# Side-chain swaps in a nanobody against a penicillin-binding transpeptidase domain

Our starting design is a 117-residue nanobody, modelled against a penicillin-binding transpeptidase domain-containing protein from Bacillaceae. All structures and binding outcomes here are computed, not measured.

Target: QSLPYAVAGKSGTAETGKTFHNEELINKWFAGYFPADAPRYALVVVELDCPGSLTVTNDVFYDLVQKIYEFDNRDRN

Starting design: EVQLVESGGGLVQTGGSLRLSCTASGSLSSLNNMGWYRQVPGTQYELVAGIYIFDRTKYEDSVKGRFTISRDNAKNTLYLQMNSLKPEDTGMYYCAGRNFRTGSNSWGQGTQVTVSS

Here is the predicted structure of the unmutated complex.
Amino acid sequence: QSLPYAVAGKSGTAETGKTFHNEELINKWFAGYFPADAPRYALVVVELDCPGSLTVTNDVFYDLVQKIYEFDNRDRN
Amino acid sequence: EVQLVESGGGLVQTGGSLRLSCTASGSLSSLNNMGWYRQVPGTQYELVAGIYIFDRTKYEDSVKGRFTISRDNAKNTLYLQMNSLKPEDTGMYYCAGRNFRTGSNSWGQGTQVTVSS
């Protein structure tokens, strides 16, 4: 998927050892900076003790990058 | 503590429609990641549809174009509109949500959907 800012980022997942309705709860994070070649922003998204099937960490990170771009370009008019 | 209660399940013919409702005992707005799961007993739970911050939605490939998830915070209700139902949609459907303040997870008791051929 194409983003309006190029992102340099990394994600990770850690098992918590806890369960909820037979699903293991995880800690999931995505951290990055953008634009990758001339950074203006650093962003971290974390979901703690979350069922893996219900996590959207990476998608939220990318959604926020898009919204930040839209905000930055709102005032060009 | 938010409790979730599902309703709207039932027996329906192939091609039919159902609308599932999930009502919260507390404020639904305290839950940010919400979704509908389904399970045939003895199998893993499958996330059918999710709704997230910024009204982002996600659907399992097998239901895209047929199911629609939505939420109405004023009515404390999450919905799943299921159209063009198929026998493989048969299962127990659960509403689930995540409290963004506490990190706790809520899970309903389920409502049965049975699609006859």

Numbering runs sequentially along each chain, without an antibody scheme.

The binder's Asn33, in CDR1, hydrogen-bonds to target Glu47 and the backbone of target Leu54, while framework Tyr37 and Leu47 meet the target loop at Ser53. CDR2 lies along a target helix, with binder Tyr52, Ile53 and Phe54 against its surface and Arg56 and Lys58 pairing with its aspartates. In CDR3, Arg98 and Asn105 bond to the backbone of a target strand, and nearby framework Trp107 rests on target Phe20 and His21.

Each variant makes two swaps in the binder and is compared with the baseline, the best design so far.

1. Can you tell me whether phenylalanine in place of Tyr52, with histidine in place of Arg98, makes the nanobody bind less or more avidly? Result: Far more avidly, by prediction. Phe52 keeps the contact with target Val56 and adds target Leu54, which binder Leu47 now also reaches. His98 retains arginine's contact with target Cys50 and its bond to the Leu48 backbone, but not the bond to Asp49. Shedding a hydroxyl may suit the greasy patch under position 52, though either swap could be responsible. Both enter the baseline.

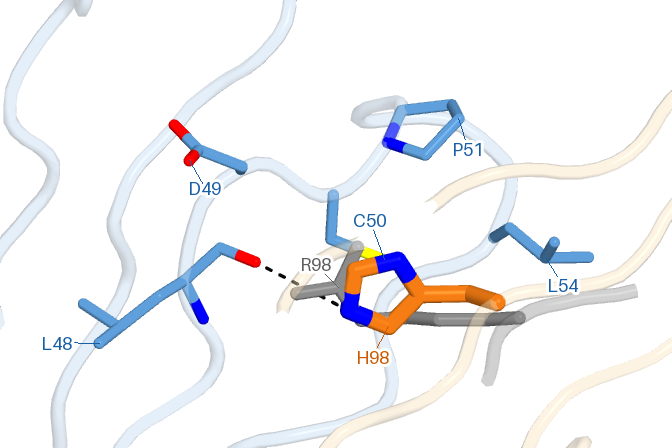
Histidine in place of Arg98 near target Leu48, Asp49 and Cys50, with the old side chain gray, the new one orange and target residues blue. These views use one predicted model apiece and draw its polar contacts as dashes; some don't hold up in repeat predictions, and the text doesn't count them.

2. Does leucine in place of Ile53, with proline in place of Phe100, sacrifice binding strength? Result: No, predicted strength improves. Ile53 only grazes target Val60, and Leu53 grazes both Val60 and Asp63. Neither residue at binder position 100 stays in touch with the target, so the contacts explain little; proline might stiffen CDR3. Both swaps are kept.

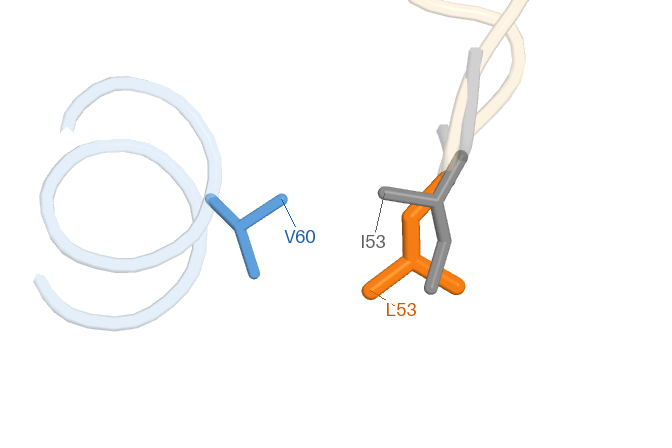
Leucine in place of Ile53, beside target Val60.

3. Gain, loss or no change from methionine in place of Gly97 and leucine in place of His98? Result: A large predicted loss. In the baseline, Gly97 brushes target Leu54 and His98 bonds to the target's Leu48 backbone. The variant has no reliable placement. Methionine may crowd the site, and leucine's side chain cannot make that hydrogen bond.

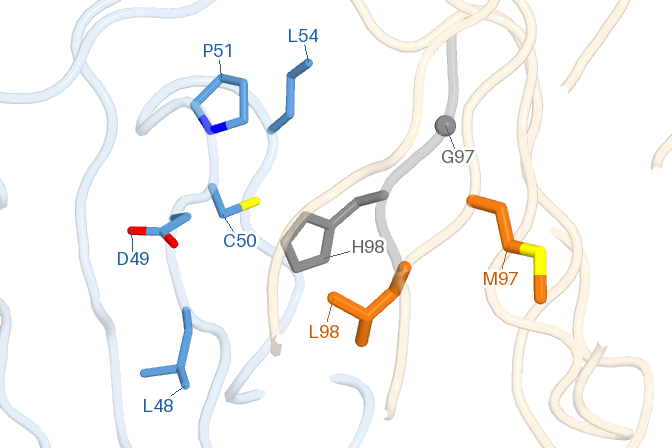
Methionine in place of Gly97 and leucine in place of His98, near target Leu48, Cys50 and Leu54.

4. How is binding affected by tyrosine in place of Asn33 and lysine in place of Arg56? Result: Very negatively, in the model. Asn33 bridges target Glu47 and Leu54, and Arg56 forms a salt bridge with target Asp63, but no trustworthy arrangement emerges after the swaps. Lysine preserves the charge, so suspicion falls on the bulky tyrosine.

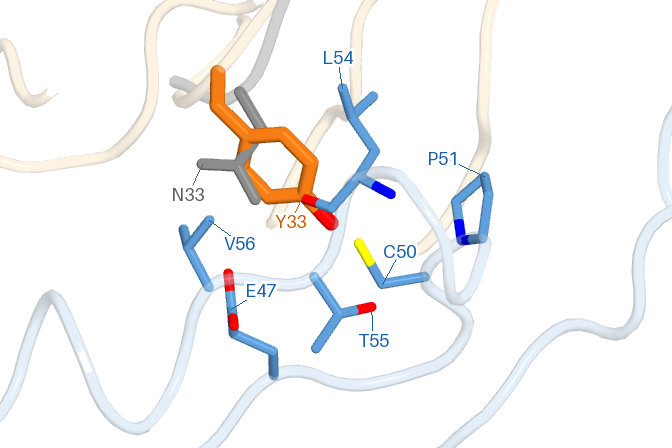
Tyrosine in place of Asn33, overlaid on the baseline pose near target Glu47 and Leu54.

5. Does leucine in place of Met34, with methionine in place of Asn105, render the binder less effective? Result: Yes, it is predicted to be far less effective. Met34 hardly meets target Leu54, whereas Asn105 sits against target Phe20 and Pro51 and bonds to the Asp49 backbone. The variant's position is uncertain, plausibly because methionine lacks the amide for that bond.

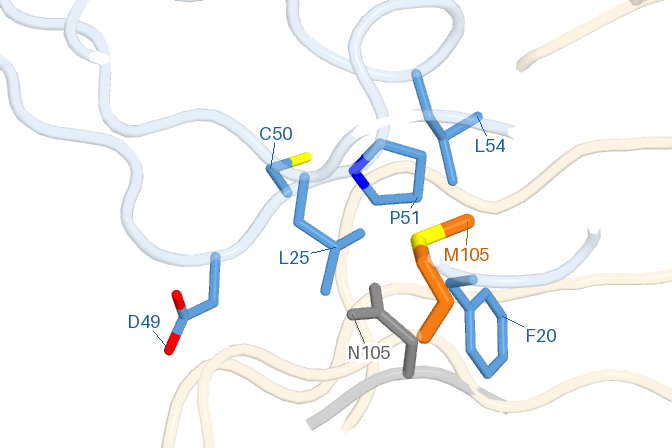
Methionine in place of Asn105, overlaid on the baseline pose near target Phe20, Asp49 and Pro51.

6. Would you say the nanobody binds less or more avidly with lysine in place of Arg56 and alanine in place of Gly103? Result: More avidly, as computed. Lys56 keeps the salt bridge to target Asp63 and lies against that residue instead of Asp59. In CDR3, Ala103 settles onto target Leu48, which glycine only skims, although binder Phe54 loses target Leu64. The added methyl may fill a small gap. Both swaps join the baseline, and lysine's acceptability here points further to tyrosine as the trouble in variant 4.

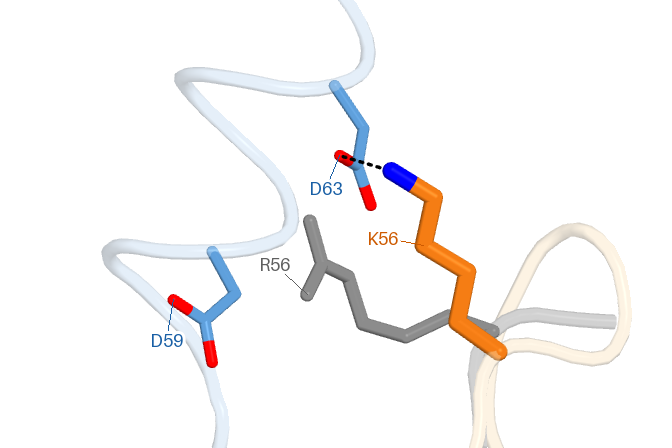
Lysine in place of Arg56, beside target Asp59 and Asp63.

7. Is binding strength sacrificed by methionine in place of Phe52 and arginine in place of Lys56? Result: Yes, predicted strength falls sharply. Met52 still meets target Leu54 and Val56, and Arg56 still pairs with target Asp63. Binder Phe54 regains target Leu64, but binder Lys58 trades its salt bridge with target Asp59 for a bond to the Ser53 backbone. That trade may hurt, or a flexible chain may fill the patch less well than a ring.

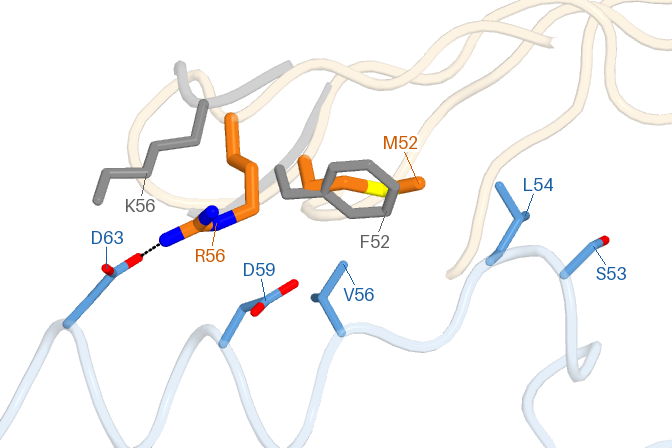
Methionine in place of Phe52 and arginine in place of Lys56, near target Leu54, Val56, Asp59 and Asp63.

8. Gain, loss or no change from arginine in place of Met34 and methionine in place of Asn105? Result: A heavy computed loss. The binder cannot be placed with confidence. Arginine puts a charge where Met34 lightly touches target Leu54, at a position that usually faces a nanobody's core. Met105, shared with variant 5, again removes the amide beside target Asp49, a possible common cause.

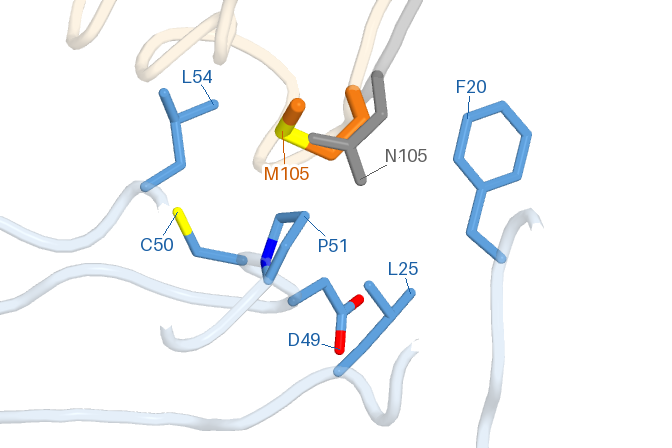
Methionine in place of Asn105, near target Phe20, Asp49 and Pro51.

9. How is binding affected by valine in place of Phe54 and aspartate in place of Gly97? Result: Negatively, by a wide predicted margin. The baseline's Phe54 lies across target Asp63 and Lys67, while Gly97 has no lasting contact. With no dependable structure for the variant, we can only infer that valine is too short or that aspartate's charge is poorly accommodated.

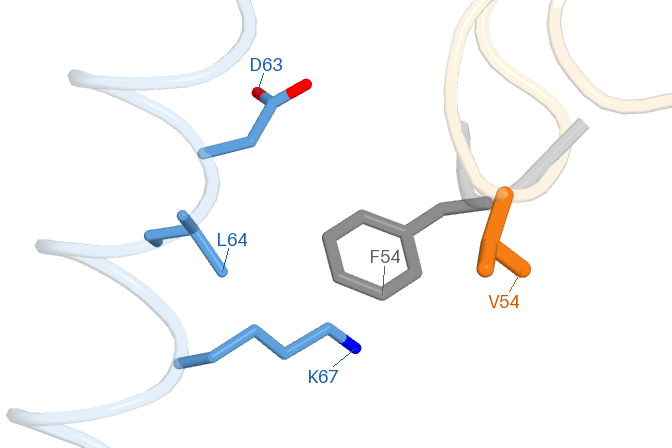
Valine in place of Phe54, overlaid on the baseline pose near target Asp63, Leu64 and Lys67.

10. Does tyrosine in place of Phe52, with leucine in place of Phe54, render the binder less effective? Result: Yes, less effective in the prediction. Tyr52 leaves target Leu54 and lies on Val56, Asp59 and Val60, while the binder's new leucine holds target Lys67 but not Asp63. Target Leu54 also loses its packing with binder Tyr37 and gains some with Asn33. The hydroxyl may draw the ring away from that leucine, which would fit variant 1.

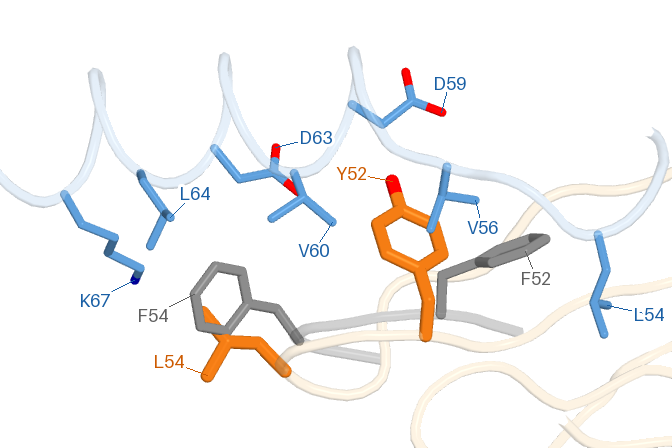
Tyrosine in place of Phe52 and leucine in place of Phe54, near target Leu54, Val56, Asp63 and Lys67.

11. May I ask whether asparagine in place of Phe52, with threonine in place of Ser106, gives less or more avid binding? Result: Much less avid binding is predicted. No convincing complex forms in the model. Ser106 only brushes target Phe20, so the likelier cause is a small polar amide replacing the ring that covers target Leu54 and Val56.

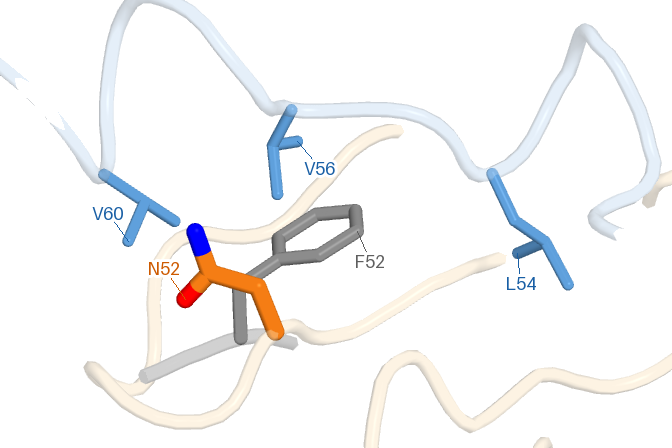
Asparagine in place of Phe52, near target Leu54, Val56 and Val60.

12. Does leucine in place of Phe52, with aspartate in place of Asn105, sacrifice binding strength? Result: Yes, a great deal of modelled strength. The variant's orientation is unresolved. Leucine offers target Leu54 and Val56 less surface than phenylalanine does. Aspartate matches asparagine's shape, but its side chain cannot donate a hydrogen bond and may be repelled by target Asp49.

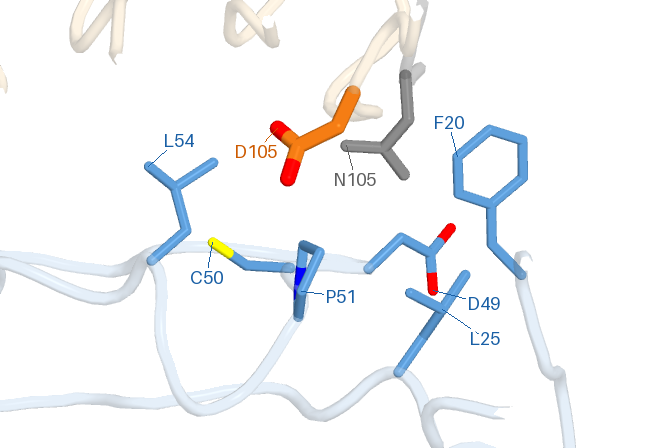
Aspartate in place of Asn105, near target Phe20, Asp49 and Pro51.

13. Gain, loss or no change from asparagine in place of Gly35 and tryptophan in place of Ser106? Result: A steep predicted loss. Gly35 just reaches target Leu54, as Ser106 does target Phe20, and enlarging both leaves no credible pose. A light contact need not mean that there is room to spare.

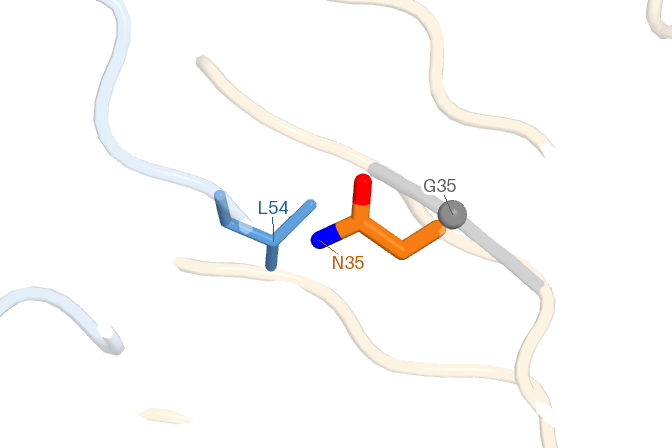
Asparagine in place of Gly35, overlaid on the baseline pose beside target Leu54.

14. How is binding affected by leucine in place of Phe52 and asparagine in place of Phe54? Result: The expected effect is strongly negative. Leu52 keeps target Leu54 and Val56, but Asn54 loses target Lys67 and scarcely reaches Asp63. Binder Lys56 switches its salt bridge from target Asp63 to Asp59, and binder Tyr37 leaves target Leu54. New hydrogen bonds, from Tyr37 to target Glu23 and from binder Lys58 to the target's Ser53 backbone, apparently cannot make up for the two rings.

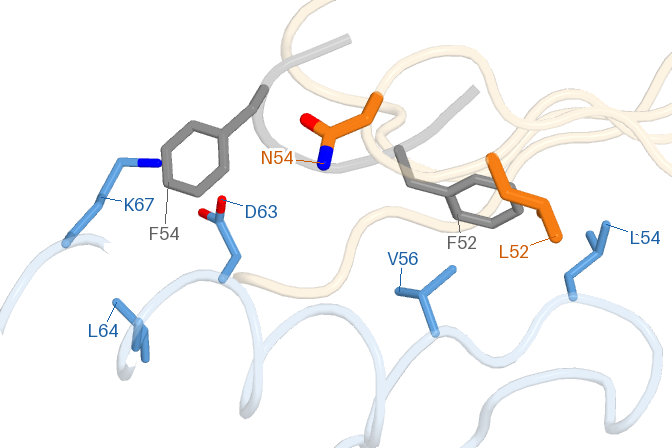
Leucine in place of Phe52 and asparagine in place of Phe54, near target Leu54, Val56, Asp63 and Lys67.

15. Is the binder rendered less effective by alanine in place of Gly35 and tyrosine in place of Phe54? Result: Yes, far less effective, as modelled. Tyr54 keeps target Asp63 and Lys67, and Ala35, like glycine, only skims target Leu54. Yet that leucine loses its packing with binder Tyr37 and Leu47 while gaining some with Asn33. Perhaps even a methyl nudges it off the framework, though tyrosine's hydroxyl may also carry a cost.

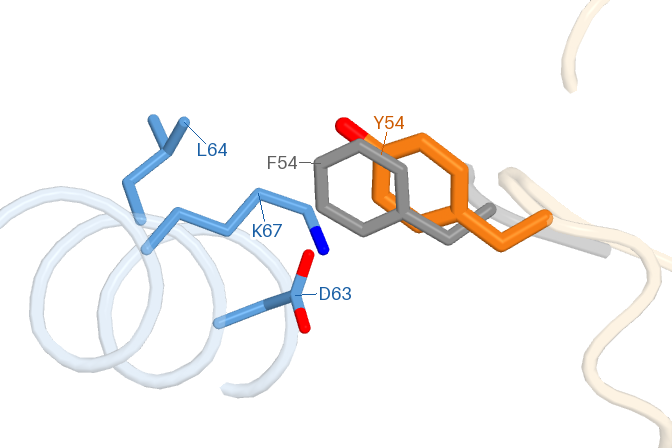
Tyrosine in place of Phe54, near target Asp63, Leu64 and Lys67.

16. With leucine in place of Asn33 and aspartate in place of Asn105, do you expect the nanobody to bind less or more avidly? Result: Far less avidly, the prediction says. The baseline's asparagines bond to target Glu47 and to the backbone of target Leu54 and Asp49; without them, no clear binding mode appears. Neither new side chain donates hydrogen bonds, which probably loosens both anchors.

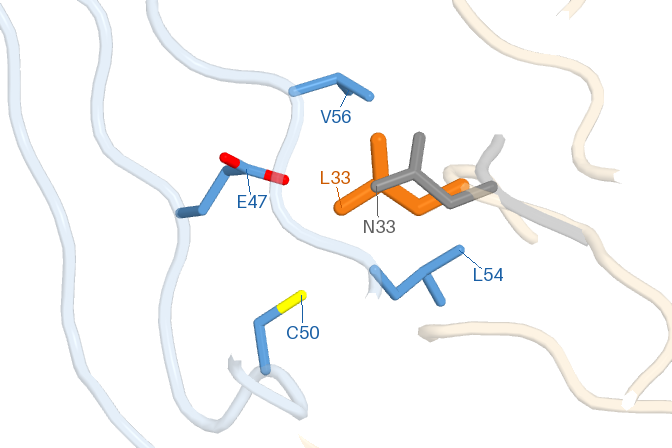
Leucine in place of Asn33, near target Glu47 and Leu54.

17. Does leucine in place of Phe52, with leucine in place of Pro100, sacrifice binding strength? Result: Yes, computed strength drops greatly. Leu52 retains target Leu54 and Val56, Leu100 reaches target Glu47, and the hydrogen bonds gained in variant 14 reappear. However, binder Phe54 shifts from target Lys67 to Val60, binder Lys56 no longer lies against target Asp63, and binder Lys58 loses its salt bridge. The ring at 52 may help seat the rest of CDR2, and losing proline may matter too.

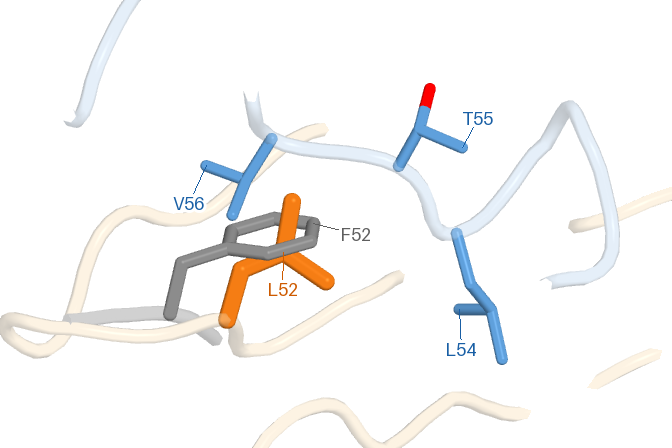
Leucine in place of Phe52, near target Leu54, Thr55 and Val56.

18. Gain, loss or no change from tyrosine in place of Lys56 and leucine in place of His98? Result: A large loss is predicted. The variant finds no well-defined position. Tyrosine cannot replace lysine's salt bridge to target Asp63, and leucine, as in variant 3, cannot replace histidine's bond to the target's Leu48 backbone. Either could account for the loss.

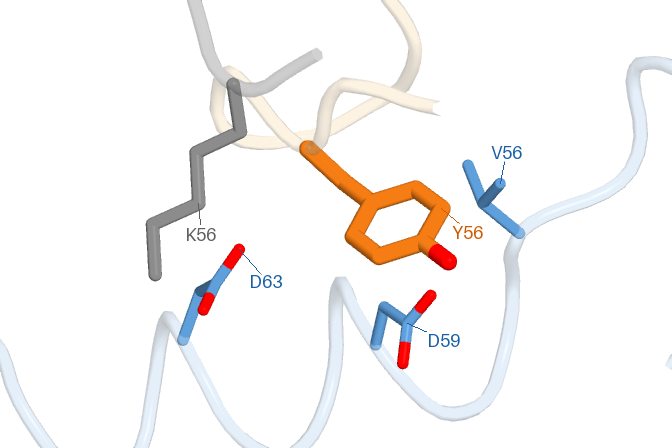
Tyrosine in place of Lys56, overlaid on the baseline pose near target Val56, Asp59 and Asp63.

The best design overall is variant 6, carrying Phe52, Leu53, Lys56, His98, Pro100 and Ala103. It is predicted to bind far better than the start, and its interface is modelled with confidence.

Final design: EVQLVESGGGLVQTGGSLRLSCTASGSLSSLNNMGWYRQVPGTQYELVAGIFLFDKTKYEDSVKGRFTISRDNAKNTLYLQMNSLKPEDTGMYYCAGHNPRTASNSWGQGTQVTVSS

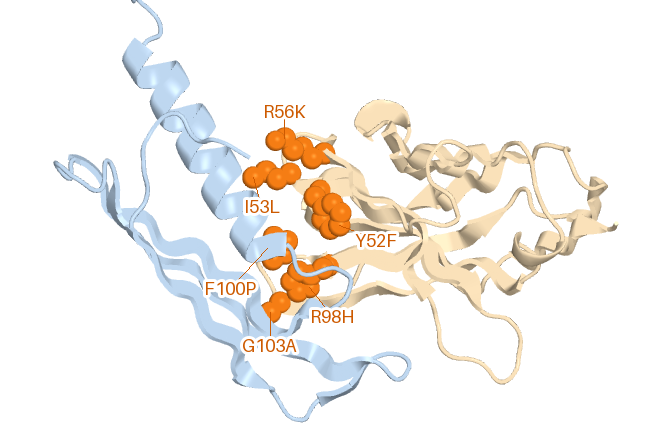
The final complex, with the target pale blue, the binder pale orange and the side chains that differ from the start as orange spheres.

What, then, does this target want? Because the swaps come in pairs, each single-position preference is an inference. At the center, the predictions favor nonpolar cover for target Leu54 and Val56, supplied by binder Phe52 with help from Tyr37 and Leu47. Along the target helix, they favor binder Leu53 on Val60, binder Phe54 across Asp63 and Lys67, and lysines at binder positions 56 and 58 opposite Asp63 and Asp59.

Along the target strand from Glu47 to Pro51, they favor compact hydrogen-bond donors, namely binder Asn33, His98 and Asn105, plus a small nonpolar Ala103 on target Leu48. Framework Tyr45 and Trp107 cover the edge around target Phe20 and His21.

The predictions argue against replacing either interface phenylalanine, even with tyrosine, against removing those donors or the charge at binder position 56, and against enlarging binder Gly35 or Gly97, where the target's Leu54 appears to need room.